# Side-chain swaps in a minibinder for a YbgC/FadM thioesterase

A histidine, set on a helix beside a strand that is open to pairing, marks this site on a YbgC/FadM family acyl-CoA thioesterase from Bacillales.

Target sequence: MKENEAATGQEWFTQTLRVRYQETDQMGVVYHANYLTWLEIARTEYIRSKGFTYKTIEDLGLMLPVVGAELKYISPARYDDEITLAARIVEQSPVKLEFGYEVRRQEQLLVTGTTRHVWVNLSWKPVRINREAPDLYRWLQGG

Starting minibinder, 81 residues: GSNLKLDIVKFEDGSYVSRYEDSLGNIYKTVIRRDSDKFWRYVVRMEKNGYRVYLFVVIVGSLEQAIEEADDAVEELVRQQ

The predicted pose of the binder on its target:
């Protein structure tokens, strides 16, 4: 059996999608705002690959709102492109989580980005997940 | 951060907006809004030749912080060109 090396725990999680008409303008170019939706998809699936969902996190009384984002638009995606969305954790602590992202068409890098998040409870108060959900914290660290 | 001060215009909807053009013709658009009772959001967008090439979004604790950080962000982007 061959298994992925888990030496760093910071490997990219990737998925593909086909760009749809509703994601593009009349010239077939993807709207800039749509990339934020794609980053959310990539982050959601990254978390799922670690064995969690936003629902299971919410069931623990936790939320992970976005408090910052940065995107660099290098080249446009277009209608009917097959693109790769990649996400990974680039920084974490008991109170913060930062994701990095790449959007590619085959080998061509189209967009890079980061999102920054803080852990809060359902009352929107900051929390430390090493205390509130230690199993979740360990799994995110590479576990 | 004190070398560039954005000309910010307040709109009736409570947003604060600026547009800055550098010597190369690149356009930097800033929008600042209240994000909640306690927080503010600023967005800096950079355009080259009419195309958006960069977006930066941050949540901060005050309008003064948002203005100062947006000034700094635009200055840094201009310097990188």
């Amino acid at each position: 059996m061959k298994e992925n090396e888990a030496a760093t725990g910071q490997e990219w999680f990737t998925q593909t999608l086909r760009v749809r008409y509703q994601e593009t303008d009349q010239m077939g170019v993807v709207y800039h705002a749509n990339y934020l939706t794609w980053l959310e998809i990539a982050r959601t699936e990254y978390i799922r690959s670690k064995g969690f969902t936003y629902k299971t996190i919410e069931d623990l009384g936790l939320m992970l709102p976005v408090v910052g984002a940065e995107l660099k638009y290098i080249s446009p995606a277009r209608y009917d492109d097959e693109i790769t969305l990649a996400a990974r954790i680039v920084e974490q602590s008991p109170v913060k989580l930062e994701f990095g992202y790449e959007v590619r068409r085959q080998e061509q890098l189209l967009v890079t980005g980061t999102t920054r998040h803080v852990w809060v409870n359902l009352s929107w108060k900051p929390v430390r997940i090493n205390r509130e959900a230690p199993d979740l914290y360990r799994w995110l660290q590479g576990g | 951060g004190s070398n560039l001060k954005l000309d910010i215009v307040k709109f009736e909807d409570g947003s604060y907006v600026s547009r800055y053009e550098d010597s190369l013709g690149n356009i930097y658009k800033t929008v600042i809004r209240r994000d909640s009772d306690k927080f503010w959001r600023y967005v800096v967008r950079m355009e080259k030749n009419g195309y958006r090439v960069y977006l930066f979004v941050v949540i901060v604790g005050s309008l003064e912080q948002a203005i100062e950080e947006a000034d700094d962000a635009v200055e840094e982007l201009v310097r990188q060109q």

The structures and the changes in binding described here are all predictions, not measurements.

That histidine is target H32. The binder's fifth strand pairs with the target through backbone hydrogen bonds, from binder V53, L55, V57 and I59 to target Y73, L71, A69 and V67 respectively. Every swap is made in the binder, and each variant is compared with the working design, the best so far.

1. Binder R45, on strand 4, has no stable contact, while R52 lies against target H32 and Y73. What does R45V/R52A do? Result: predicted binding is far stronger, and this becomes the working design. V45 reaches H32, A52 keeps both of the arginine's partners, and binder V57 settles against target A69. Compact, uncharged side chains probably fit better around the histidine, though neither swap is tested alone.

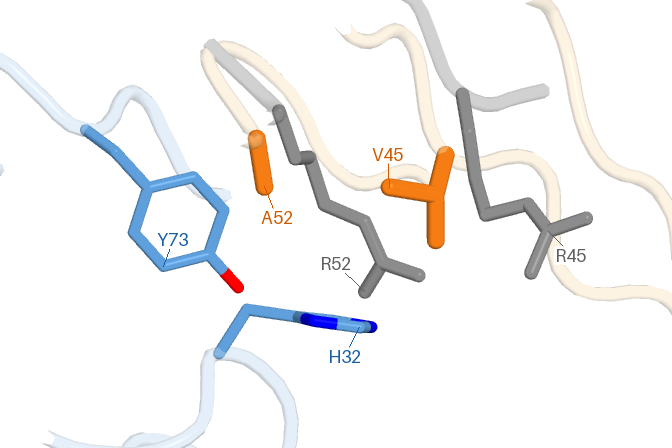
R45V and R52A near target H32 and Y73, with old side chains gray, new ones orange and target residues blue. Throughout, dashed lines are the polar contacts of just the one model drawn; the description keeps to bonds found in a majority of the models.

2. Binder A52 touches target H32 and Y73, and I59 rests on target V67. How does A52G/I59M fare? Result: it ranks far worse and is set aside. No reliable bound structure emerges, so contacts cannot explain the loss. Glycine may loosen the strand, but methionine could also contribute.

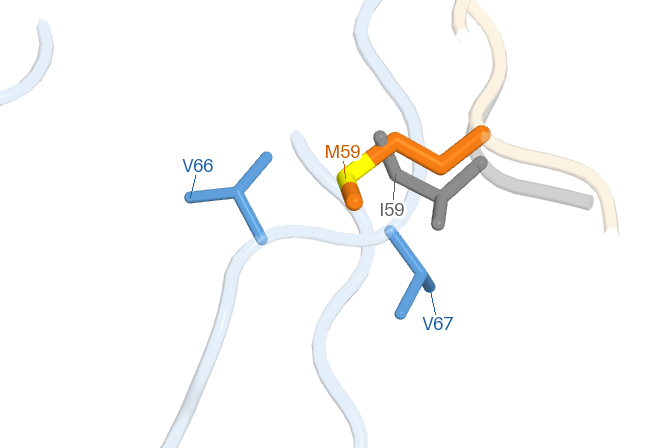
I59M beside target V66 and V67.

3. Binder L55 nestles among target L36, L71 and Y73, sharing that tyrosine with binder A52. What about A52Y/L55W? Result: computed binding goes down sharply. The binder cannot be placed with confidence, perhaps because one or both rings crowd the paired strands apart.

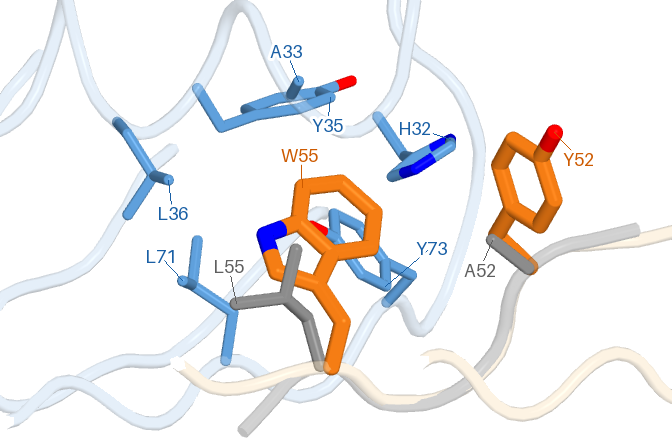
A52Y and L55W, overlaid on the earlier pose, near target H32, L36, L71 and Y73.

4. Binder V53 and L55 bond to the backbone of target Y73 and L71. What follows from V53P/L55F? Result: predicted binding is much weaker, again without a dependable pose. Proline lacks a backbone NH and suits strands poorly, making it a suspect, although the bulk of phenylalanine may matter too.

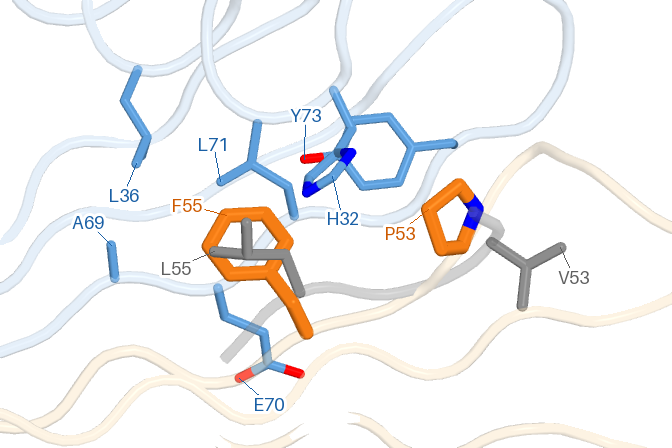
V53P and L55F, overlaid on the earlier pose, near target L36, L71 and Y73.

5. Binder A52 meets target H32 and Y73, whereas V58 only grazes target V67, G68 and R116. Where does A52S/V58S rank? Result: about level, so neither swap is kept. S52 retains its neighbours and hydrogen-bonds to H32, while S58 bonds to the backbone of V67. These bonds may only repay the cost of taking hydroxyls out of water.

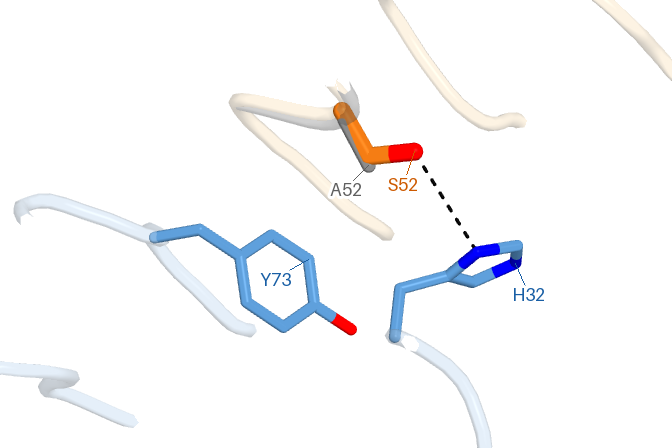
A52S beside target H32 and Y73.

6. Binder L55 contacts target L36, L71 and Y73, and F56 leans on target E70. What comes of L55M/F56K? Result: the variant ranks far better and becomes the working design. M55 touches target H32, L36 and Y73 and keeps the backbone bond to L71, while K56 lies against E70. Binder Y54 and V57 lose their packing with target K72 and A69. Flexible methionine may fit the pocket better, and lysine may suit its acidic neighbour, although no salt bridge appears.

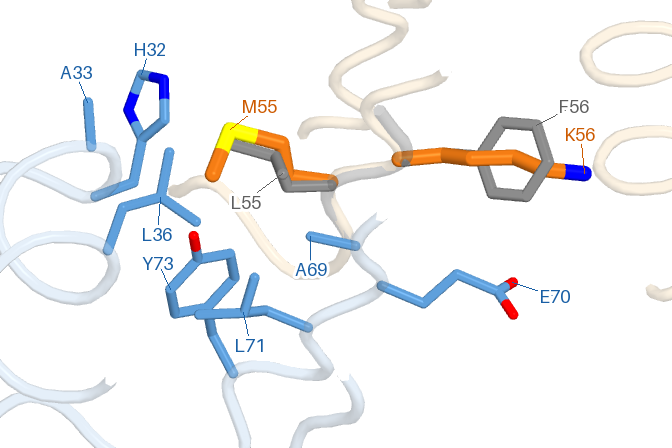
L55M and F56K among target H32, L36, E70, L71 and Y73.

7. Binder V53 and V57 now offer only backbone bonds, to target Y73 and A69. Does V53I/V57M matter? Result: computed binding is essentially unchanged, and the working design stands. Both bonds persist, M57 adds packing against A69, and binder M55 trades target H32 for L71. These positions seem to tolerate extra hydrophobic bulk without profiting from it.

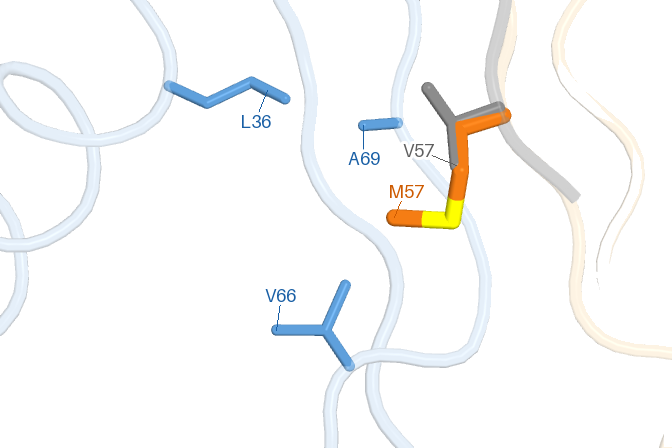
V57M near target L36, V66 and A69.

8. Binder Y54 touches and hydrogen-bonds to target E70, and A52 sits against target H32 and Y73. What happens with A52I/Y54F? Result: it ranks worse. I52 keeps both partners. F54 touches target E70 and K72 but loses the hydrogen bond, while binder K56 gains a salt bridge to E70. Crowding at 52 or the missing hydroxyl may outweigh that gain.

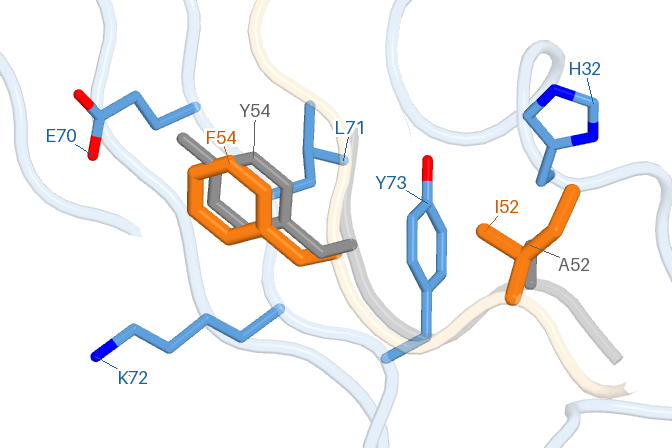
A52I and Y54F near target H32, E70, K72 and Y73.

9. Starting from those same contacts, how does A52L/Y54F compare? Result: predicted binding is far weaker than for the working design. L52, F54 and K56 make the contacts seen in the previous variant, but binder M55 loses target H32. Since both variants carry Y54F, the extra loss points to leucine, whose shape may disturb packing around the histidine.

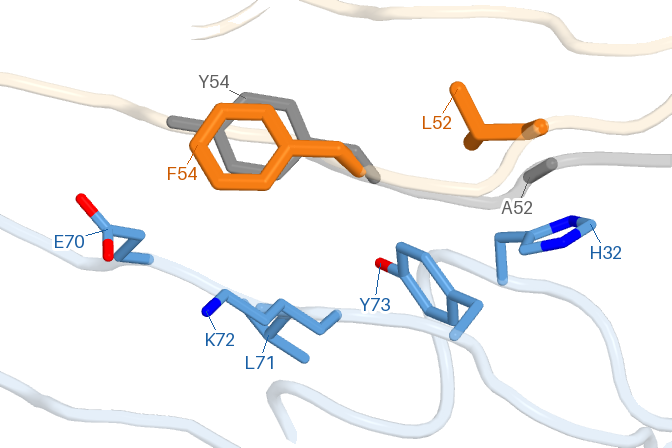
A52L and Y54F near target H32, E70, K72 and Y73.

10. Binder V53 pairs with target Y73, and Y54 bonds to target E70. What does V53S/Y54R bring? Result: the ranking hardly moves, and the swaps are not carried forward. S53 preserves the backbone bond, while R54 leaves E70 for target K72. The tyrosine's hydrogen bond therefore looks replaceable.

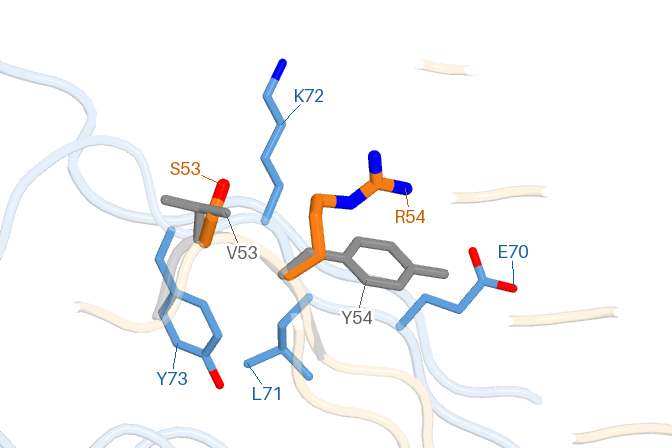
V53S and Y54R along target E70, L71, K72 and Y73.

11. Binder V53 and I59 hold the two ends of the pairing, at target Y73 and V67. How does V53P/I59E do? Result: computed binding goes down steeply. Both positions retain a modelled backbone bond, but E59 no longer packs against V67, and binder A52 loses Y73. Proline may distort the strand, and glutamate is probably a poor neighbour for valine.

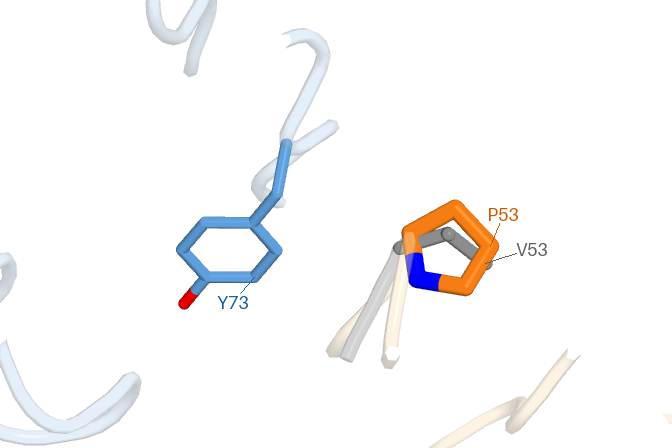
V53P beside target Y73.

12. Neither binder F11, on strand 1, nor E47, on strand 4, touches the target consistently. What about F11Q/E47F? Result: predicted binding is stronger, and both swaps enter the working design. F47 now lies against target H32, while Q11 stays out of contact. The meeting of the rings is a plausible cause, though the swaps are not separated.

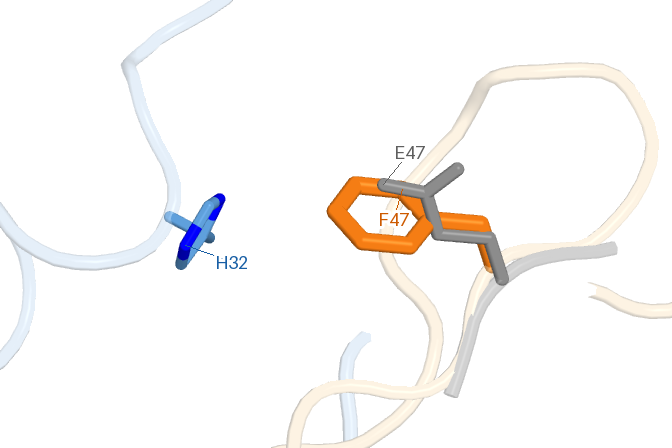
E47F beside target H32.

13. With binder F47 on target H32 and I59 on target V67, where does F47Y/I59Y land? Result: it ranks about the same and is not adopted. Y47 only brushes H32, Y59 keeps the packing and backbone bond at V67, and binder F39 reaches target W124. Small gains and losses may cancel.

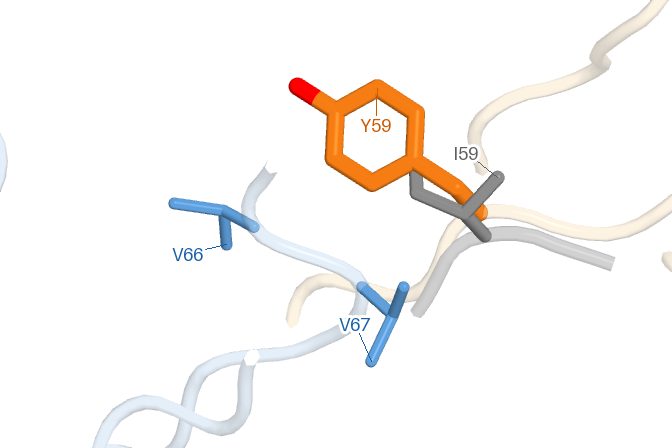
I59Y beside target V66 and V67.

14. Binder S36, on strand 3, and Q65, on the helix, lack lasting target contacts. What is the effect of S36N/Q65E? Result: computed binding holds level, leaving the working design in place. Neither new residue engages the target, which probably explains the indifference.

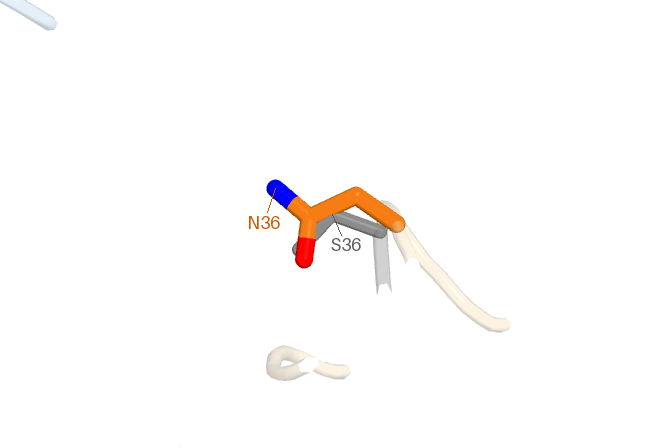
S36N, with no target residue near enough to draw.

15. Binder A52 still meets target H32 and Y73, and Y54 still bonds to target E70. How does A52F/Y54F fare? Result: it ranks far worse. F52 keeps both partners, F54 touches target E70 and K72 without the hydrogen bond, and the K56 salt bridge reappears. However, binder V45 and F47 lose H32, and Y51 loses target M27. A ring at 52 seems to displace its neighbours.

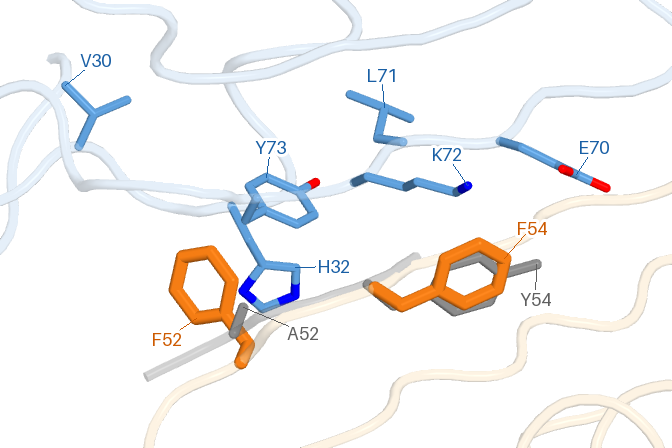
A52F and Y54F near target H32, E70, K72 and Y73.

16. Binder I8 and S23 lie in loops, with no regular target partner. Does I8F/S23A shift anything? Result: predicted binding stays much the same, and neither swap is retained. Both positions remain outside the interface, so they presumably have little influence.

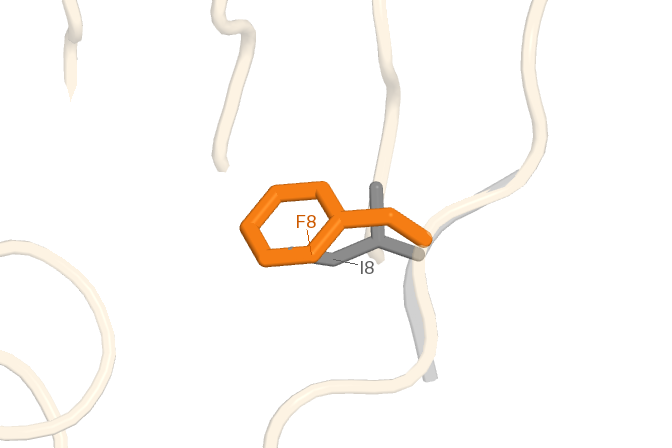
I8F, with no target residue near enough to draw.

17. Binder Y54 engages target E70, and M55 sits among target H32, L36 and Y73. What does Y54I/M55Y do? Result: computed binding goes down a long way. I54 leaves E70 for target K72. Y55 keeps methionine's contacts and adds packing with target L71, and binder V57 regains packing with target A69. Yet binder V45 and Y51 lose target H32 and M27, suggesting that the ring fits only at its neighbours' expense.

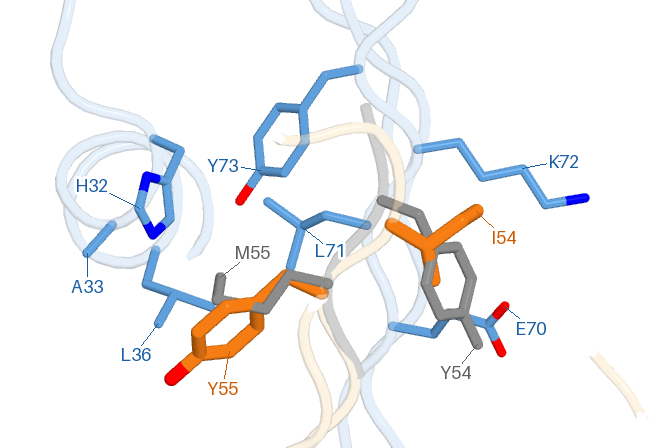
Y54I and M55Y among target H32, L36, E70, K72 and Y73.

The best design overall is variant 12, which carries F11Q/R45V/E47F/R52A/L55M/F56K and ranks far better than the start, with a confidently predicted interface.

Final sequence: GSNLKLDIVKQEDGSYVSRYEDSLGNIYKTVIRRDSDKFWRYVVVMFKNGYAVYMKVVIVGSLEQAIEEADDAVEELVRQQ

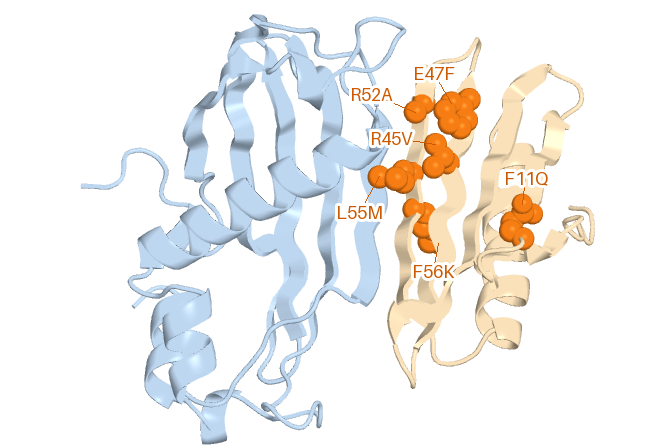
The final complex, with the target pale blue, the binder pale orange and side chains that differ from the start as orange spheres.

What does this target want from a binder? The predictions favor a regular strand, paired through binder positions 53, 55, 57 and 59, and a hydrophobic cluster around target H32. That cluster takes valine at 45, phenylalanine at 47, a small alanine or serine at 52, and flexible methionine at 55. Near target E70 and K72, they favor lysine at binder 56 and accept tyrosine or arginine at 54. Isoleucine or tyrosine at 59 can cover target V67.

Because the swaps come in pairs, the cautions are inferences: avoid glycine or bulk at 52, proline at 53, aromatic rings at 55 and possibly an acid at 59. An added contact seems to do little for predicted binding if it costs the fit around the histidine.